# Editing a minibinder against a Panacea domain-containing protein

The most distinctive residue of this site is a loop arginine, which offers a partner both hydrogen bonds and a long side chain to lean on. It belongs to our target, a Panacea domain-containing protein from Paracoccaceae, and the partner is a 67-residue minibinder. Every structure and binding outcome here is computed rather than measured.

Target sequence: MIQFRFNPVKAAQAVHQMLVWADGTLDFHTLLKAVYFADREMLNKHARPIFGATYRAMNYGPVPLQVYEMLKAEPYWLSEIGADEYPWVRQGSRVSVIRGDNRNPETDHLARIELELLESALNKSRGMTFDQRTRETHGMDWVQGTQRYDERMAYEDMIAPDHPLREELIEDLEAMGPRIVL

Starting binder: SLEEVTAILERAERGDAPAIRQLGEWIRRDFSPDPYRQQARAPREGDEEELQLVLAFVRLALKAMAA

In silico complex, binder last:
């Protein structure tokens, strides 16, 4: 099974940047599915995810668990990102940028290609309704995840079934994934 | 270009120090921006296992980009 190490600094910067692109606020579903779309594209095109999150096959689509925890403002991640607070606040199922943090988020832990994919994925996700995002994210990777004990999705299943390098990607990432610094 | 990056990768695999540095700069900027990796993007001198991991991953990523 392919496994990666989660990079919490990259995740926090990506969430902050996506909030700025969205004029300061996003609902959880739109944001979490944008993360999924970006990670899936990154994996297929560049042989790695952006963040290394653990995905769960939840009722309304794939959920990157560690990013979800950050959106809920859970304090566990603050020490890992070296911060006293998130650059956002949570209200119900929405997050909003803290005033004064809404212009130039730090993105020095994100590559140019990661930012491009995140922006494209966010625009795609924002262009969908809740129901559309749900339908678009109940693919085979999600279906296989629902059948596992912990509902964990496998990165192997997020690689396109007709990917020209599918077998090579799976073999190599199983060996290298835990050792790669994302 | 992919051709230019591939040629540099082949030189880096043979241990060419300038190629290893140039490859590290490209990874840092465009491909793998992790600051911890940026500080050590060129494997430490004499750390063959780390060098081989970096080169193997870069080759895999370049293949995926070309596919």
């Amino acid at each position: 099974m392919i496994q990666f190490r989660f990079n919490p600094v990259k995740a926090a910067q990506a969430v902050h940047q996506m909030l700025v692109w969205a004029d300061g606020t996003l609902d959880f579903h739109t944001l979490l599915k944008a993360v999924y779309f970006a990670d899936r594209e990154m994996l297929n095109k560049h042989a790695r995810p952006i963040f290394g999150a653990t995905y769960r096959a939840m009722n309304y689509g794939p959920v990157p668990l560690q990013v979800y925890e950050m959106l809920k403002a859970e304090p566990y991640w603050l020490s890992e990102i070296g911060a006293d607070e998130y650059p956002w606040v949570r209200q119900g199922s929405r997050v909003s940028v803290i005033r004064g943090d809404n212009r130039n988020p730090e993105t020095d832990h994100l590559a140019r290609i990661e930012l491009e994919l995140l922006e494209s994925a966010l625009n795609k996700s924002r262009g969908m309704t809740f129901d559309q995002r749900t339908r678009e994210t109940h693919g085979m990777d999600w279906v296989q995840g629902t059948q596992r004990y912990d509902e964990r999705m496998a990165y192997e299943d997020m690689i396109a079934p007709d990917h020209p390098l599918r077998e090579e990607l799976i073999e190599d990432l199983e060996a290298m994934g835990p050792r790669i610094v994302l | 270009s992919l051709e230019e990056v591939t040629a540099i990768l082949e030189r880096a695999e043979r241990g060419d120090a300038p190629a290893i540095r140039q490859l590290g700069e490209w990874i840092r900027r465009d491909f793998s921006p992790d600051p911890y990796r940026q500080q050590a993007r060129a494997p430490r001198e004499g750390d063959e296992e780390e060098l081989q991991l970096v080169l193997a991953f870069v080759r895999l990523a370049l293949k995926a980009m070309a596919a």

The binder initially touches the target with two regions. Its residues 30 to 35, where helix 2 gives way to helix 3, meet that arginine, Arg48, along with target His109 and Arg112. Its helix 4 lies across target residues including Ala47, Leu169, Met176 and Ile180. Each design is made from, and compared with, the current lead, meaning the best binder so far.

## Design 1: p.Leu53Gln and p.Ala67Arg

Predicted affinity after p.Leu53Gln and p.Ala67Arg stands far below that of the starting binder. Binder Leu53, in helix 4, rests against target Met176 and Arg179, while the terminal Ala67 meets target Pro164 and Leu165. The variant cannot be placed reliably. Both edits bring polar groups into packing contacts, a plausible cost, but neither can be blamed individually.

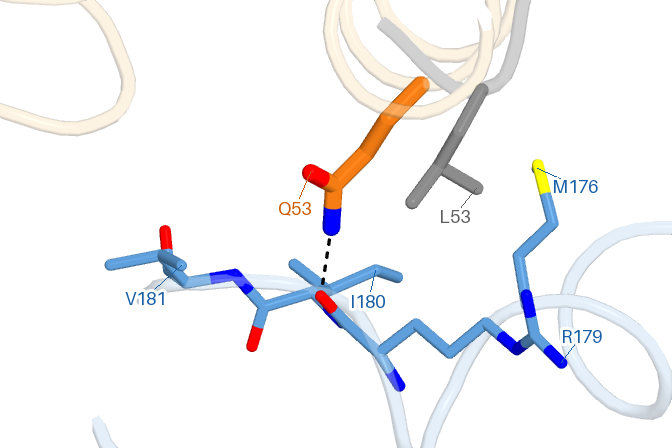
The p.Leu53Gln edit, with the old side chain in gray, the new one in orange and target residues, including Met176 and Arg179, in blue. Here and below, any dashes link polar atoms that lie close in one sampled model; the discussion ignores those that don't recur across predictions.

## Design 2: p.Pro33Ala

With p.Pro33Ala in place, modelled binding is about the same as for the current lead. In helix 3, the binder's proline touches target Glu114, whereas alanine touches target Arg48. One modest contact seems to substitute for another, and proline stays.

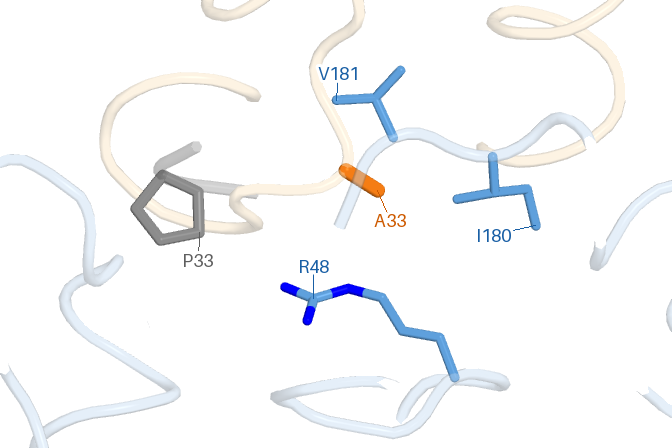
The p.Pro33Ala edit with target Arg48, Ile180 and Val181.

## Design 3: p.Phe57Gln and p.Lys63Met

The predicted effect of p.Phe57Gln and p.Lys63Met on binding: probable impairment, and a large one. In the lead's helix 4, Phe57 lies against target Arg48 and Ile180, and Lys63 forms a salt bridge with target Glu168. No dependable complex emerges for the variant. Removing the aromatic ring, the positive charge or both could be responsible.

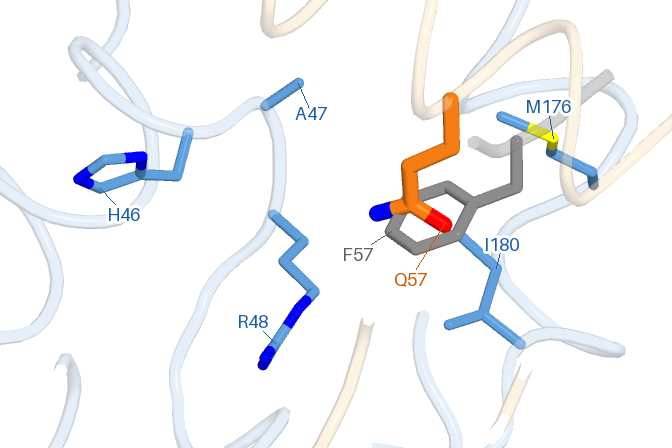
The p.Phe57Gln edit with target Arg48, Met176 and Ile180.

## Design 4: p.Phe31Asn, p.Ala56Leu, p.Ala64Asp and p.Met65Phe

Looking at p.Phe31Asn, p.Ala56Leu, p.Ala64Asp and p.Met65Phe together, the computed binding verdict is unfavorable. In the lead, Phe31 makes a backbone hydrogen bond to target Arg48, and Ala56 grazes target Met176. Binder Ala64 and Met65 both touch target His46, and Met65 shares a main-chain hydrogen bond with target Lys45. The variant's placement is uncertain, so crowding or a poorly accommodated charge are only guesses.

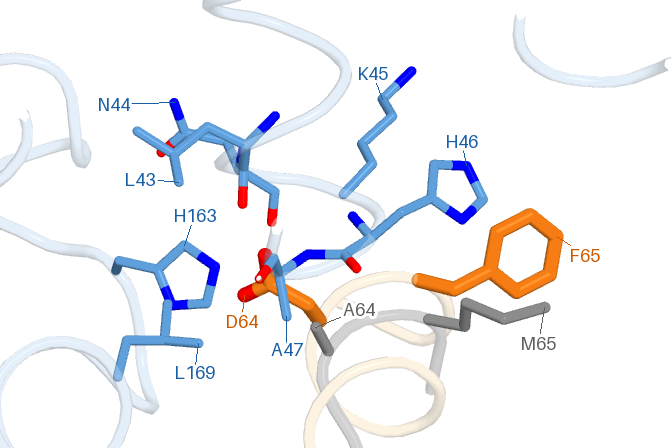
The p.Ala64Asp and p.Met65Phe edits with target Lys45, His46 and Ala47.

## Design 5: p.Lys63Tyr

The predicted binding outcome for p.Lys63Tyr, compared with the current lead, is a large loss. Tyrosine has no positive charge with which to replace the binder's salt bridge to target Glu168. Its own contacts are unresolved, but this single edit suggests that the charge pair matters, that a bulky ring fits badly, or both.

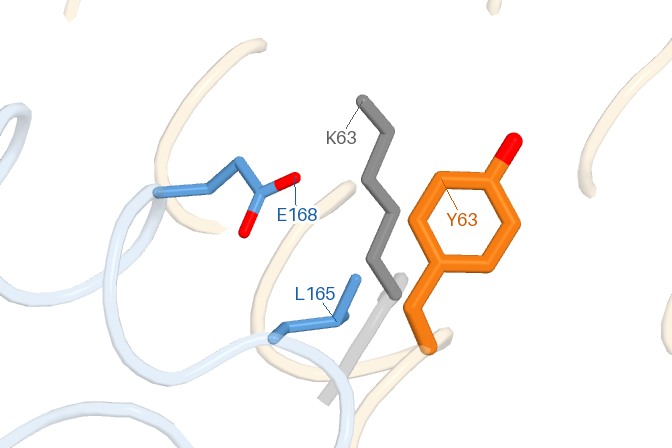
The p.Lys63Tyr edit with target Leu165 and Glu168.

## Design 6: p.Ala64Val

Next to be evaluated is p.Ala64Val, which is predicted to help binding. Near the end of binder helix 4, alanine touches target His46, while valine reaches target Lys45, Ala47 and His163. Its extra methyl groups probably fill spare room. That apparently outweighs losing binder Leu60's contact with target Glu168 and binder Met65's main-chain bond with target Lys45. This becomes the current lead.

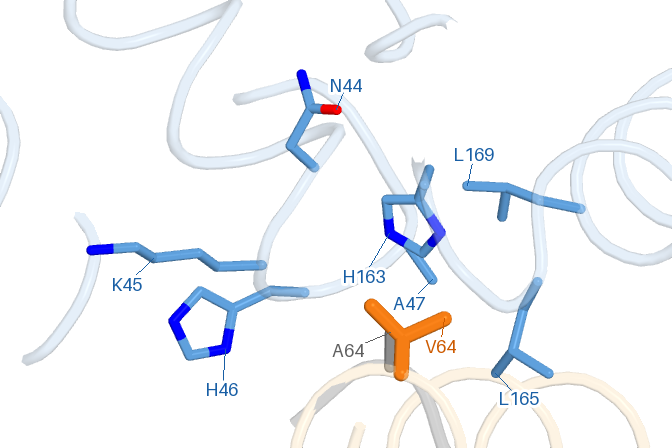
The p.Ala64Val edit with target Lys45, Ala47 and His163.

## Design 7: p.Phe57Gln

Computed affinity after p.Phe57Gln alone stands below that of the current lead. The binder's phenylalanine spans target Ala47, Arg48 and Ile180, but glutamine keeps only Ile180. A broad ring seems better suited than a flexible amide to bridging these separate stretches of the target, so Phe57 stays.

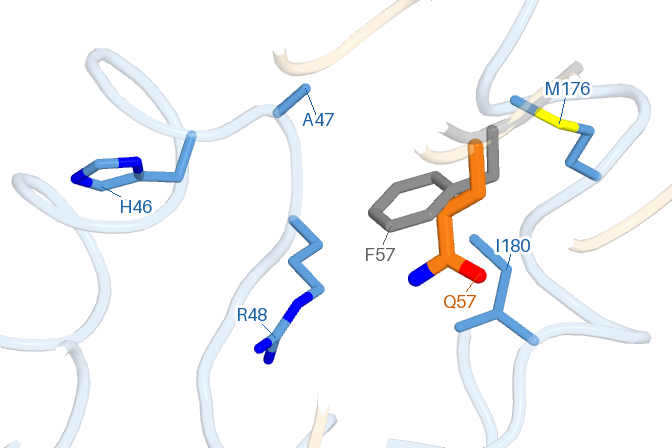
The p.Phe57Gln edit with target Ala47, Arg48 and Ile180.

## Design 8: p.Val64Glu

With p.Val64Glu in place, binding is expected to be far weaker than for the current lead. Binder Val64 nestles among target Lys45, Ala47 and His163, and the glutamate variant has no trustworthy bound arrangement. A nearby lysine does not guarantee a salt bridge: the longer side chain may not fit, or its carboxylate may shed water without finding a partner.

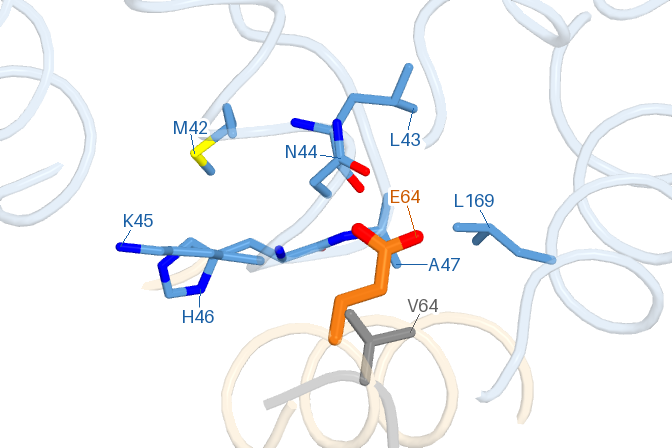
The p.Val64Glu edit with target Lys45, Ala47 and Leu169.

## Design 9: p.Gln38Ile

The prediction for p.Gln38Ile against this target: a probable wash. Binder Gln38, in helix 3, has no consistent partner at this stage. Isoleucine gains a backbone hydrogen bond to target Arg48, but the binder shifts. Its Asp30 loses a salt bridge with target Arg112, while its Arg29 escapes that same residue's like charge. These effects may cancel, and the edit is dropped.

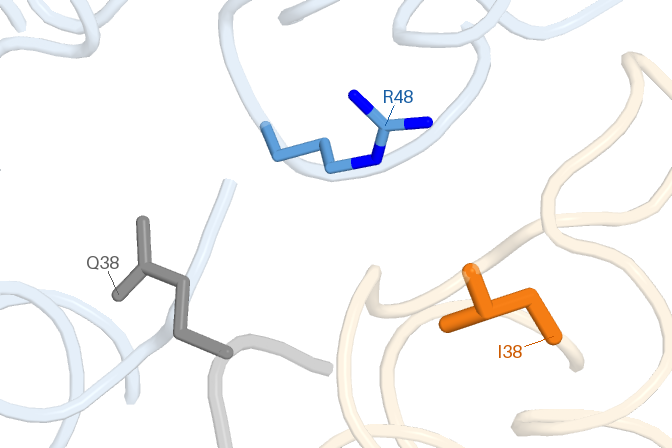
The p.Gln38Ile edit with target Arg48.

## Design 10: p.Pro43Ala and p.Ala61Gln

Looking at p.Pro43Ala and p.Ala61Gln, the modelled binding verdict is favorable. Binder position 43 makes no lasting target contact before or after. In helix 4, Ala61 only brushes target His46 and Ala47, whereas the longer glutamine settles against His46.

Elsewhere, hydrogen bonds appear from binder Ser32 to target Lys10 and from binder Asp34 to target Asn7 and His109, though binder Phe57 leaves target Ala47. Glutamine's reach is a tempting explanation, but removing a proline from helix 3 could act indirectly. Both edits carry forward.

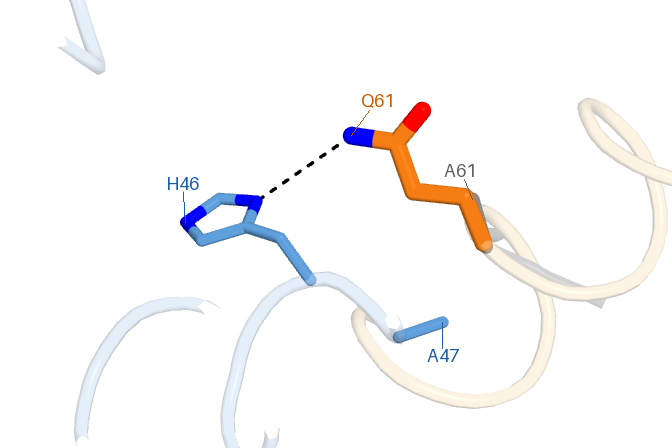
The p.Ala61Gln edit with target His46 and Ala47.

## Design 11: p.Asp34His

Against the current lead, the computed binding outcome for p.Asp34His is a gain. Histidine preserves this helix 3 position's hydrogen bonds to target Asn7 and His109, and extends its packing to target Lys10 and Leu182. The ring probably helps by adding surface while remaining polar. Binder Asp30 also gains a main-chain bond with target Ile113, although binder Arg29 and Ser32 lose their hydrogen bonds to target Arg112 and Lys10, respectively. His34 joins the lead.

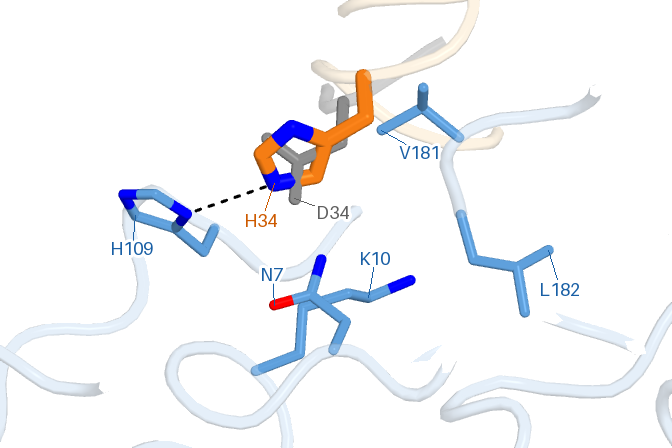
The p.Asp34His edit with target Asn7, Lys10, His109 and Leu182.

## Design 12: p.Ile27Leu, p.Phe31Asn, p.His34Asp and p.Pro35Val

Binding is evaluated for p.Ile27Leu, p.Phe31Asn, p.His34Asp and p.Pro35Val, which together are predicted to help greatly. In binder helix 2, Leu27 just reaches target Ala111, where isoleucine has no stable contact, and Asn31 retains the backbone bond to target Arg48. Binder Asp34 keeps histidine's hydrogen bonds but packs only against target His109.

Binder Pro35 merely skims target Val181 and Leu182, whereas Val35 bonds backbone to backbone with Val181 and rests on Leu182. Unlike proline, valine has a backbone NH to donate, which could explain the improvement, although no design isolates it. The bonds from binder Arg29 and Ser32 also return. All the edits carry forward, including the reversal at 34.

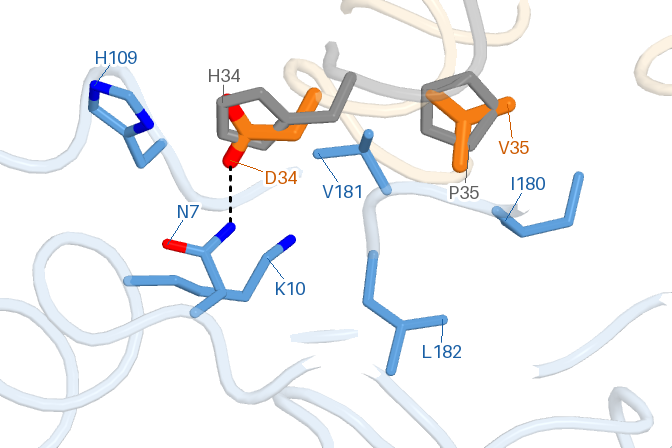
The p.His34Asp and p.Pro35Val edits with target Asn7, His109, Val181 and Leu182.

## Design 13: p.Met65Gln

Predicted affinity after p.Met65Gln stands about level with that of the current lead. Both binder side chains lie against target His46, and glutamine adds a hydrogen bond to it. That bond may do little more than replace one with water. Methionine stays.

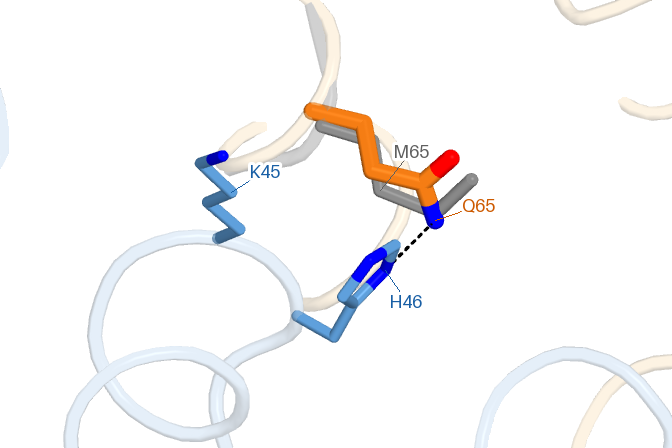
The p.Met65Gln edit with target Lys45 and His46.

## Design 14: p.Asp30Phe

With p.Asp30Phe in place, modelled binding is far weaker than for the current lead. Binder Asp30, in helix 2, has a salt bridge with target Arg112 and a main-chain bond with target Ile113. Phenylalanine trades these for packing against target His46 and Ile113 and a backbone bond to target Arg48. The hydrogen bonds of binder Arg29, Asn31 and Ser32 rearrange too. Extra nonpolar contact apparently cannot repay the lost charge pair and disturbed network.

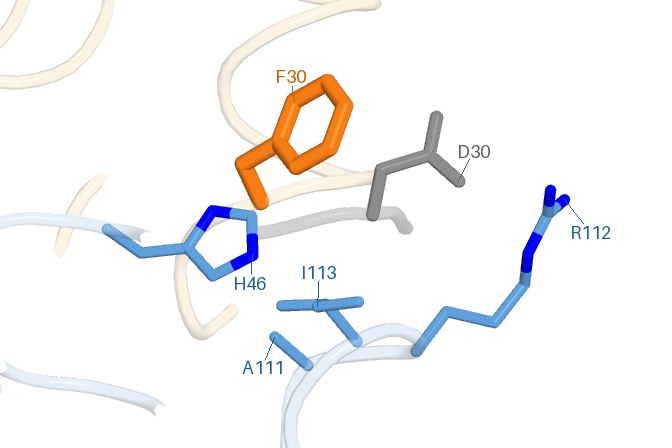
The p.Asp30Phe edit with target His46, Arg112 and Ile113.

## Design 15: p.Val35Met

The computed result for p.Val35Met: probably a wash. Methionine touches target Ile180 in place of valine's backbone bond to target Val181 and contact with Leu182. Binder Gln38 and Phe57 gain packing, while binder Ser32 and Arg37 lose polar contacts. The exchange seems even, suggesting that the Val181 bond is replaceable. Valine stays.

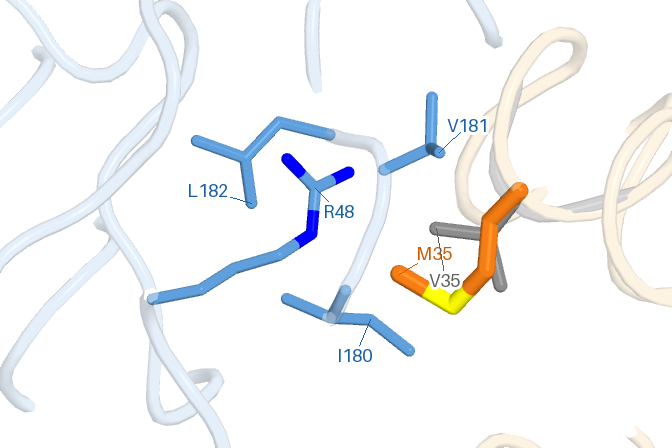
The p.Val35Met edit with target Ile180, Val181 and Leu182.

## Design 16: p.Asp30Ala, p.Asn31Gln, p.Pro33Gln and p.Lys63Ser

Looking at p.Asp30Ala, p.Asn31Gln, p.Pro33Gln and p.Lys63Ser, the predicted verdict is strongly unfavorable. Binder Ala30 and Ser63 give up the salt bridges to target Arg112 and Glu168. The backbone bond to target Arg48 passes from binder position 31 to 30. Binder Pro33 lies along the target loop from Asp108 to Ala111, but Gln33 hardly reaches Asp108. A new salt bridge between binder Arg29 and target Glu116 apparently falls short of compensating. The lost charges echo designs 5 and 14, though the blame cannot be apportioned.

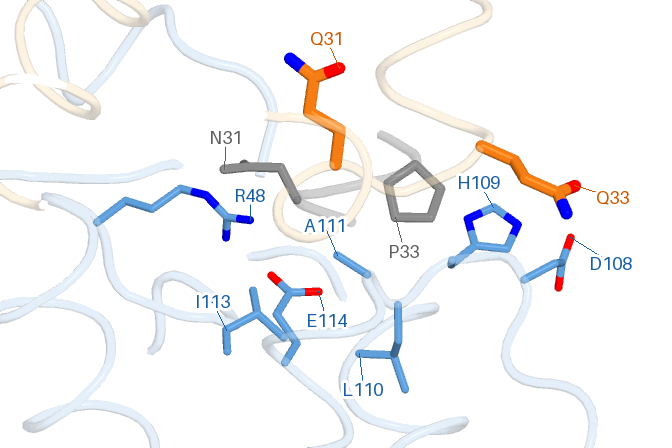
The p.Pro33Gln and p.Asn31Gln edits with target Arg48, Asp108 and Ala111.

## The resulting binder

Design 12 is the best overall, with far better predicted binding than the start. Its net edits are p.Ile27Leu, p.Phe31Asn, p.Pro35Val, p.Pro43Ala, p.Ala61Gln and p.Ala64Val.

Final binder: SLEEVTAILERAERGDAPAIRQLGEWLRRDNSPDVYRQQARAAREGDEEELQLVLAFVRLQLKVMAA

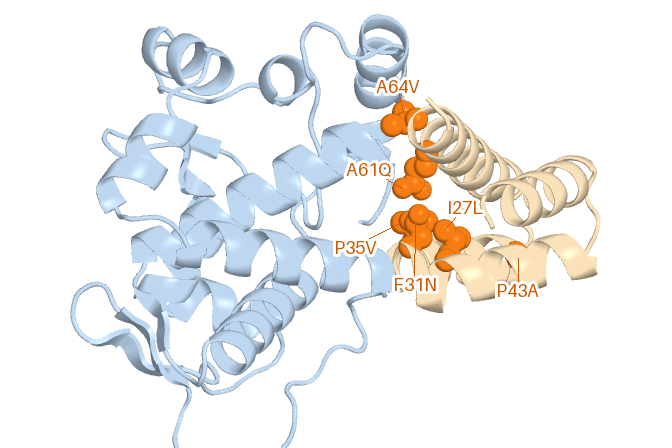
The whole final complex, with the target in pale blue, the binder in pale orange and side chains that differ from the start as orange spheres.

## What this target wants from a binder

Along binder helix 4, the predictions favor a largely nonpolar face: an aromatic ring at 57 against target Arg48 and Ile180, and a compact, branched side chain at 64 beside target Ala47 and His163. Binder Leu53, Leu60 and Gln61 extend that face, although none is tested alone. The predictions also favor complementary charges, with binder Asp30 facing target Arg112 and binder Lys63 facing target Glu168.

Around the start of helix 3, the favored arrangement is rich in hydrogen bonds. Binder position 34 suits a polar side chain that reaches target Asn7 and His109, and position 35 accepts valine or methionine against the target's C-terminal residues. At the far end of the interface, binder position 65 tolerates either methionine or glutamine.

The predictions argue against replacing the charges at binder positions 30 and 63 with aromatic rings, swapping the ring at 57 for an amide, or putting an acid at 64. They also favor judging each new contact by what it displaces, since an added hydrogen bond or packing contact can leave modelled binding no better.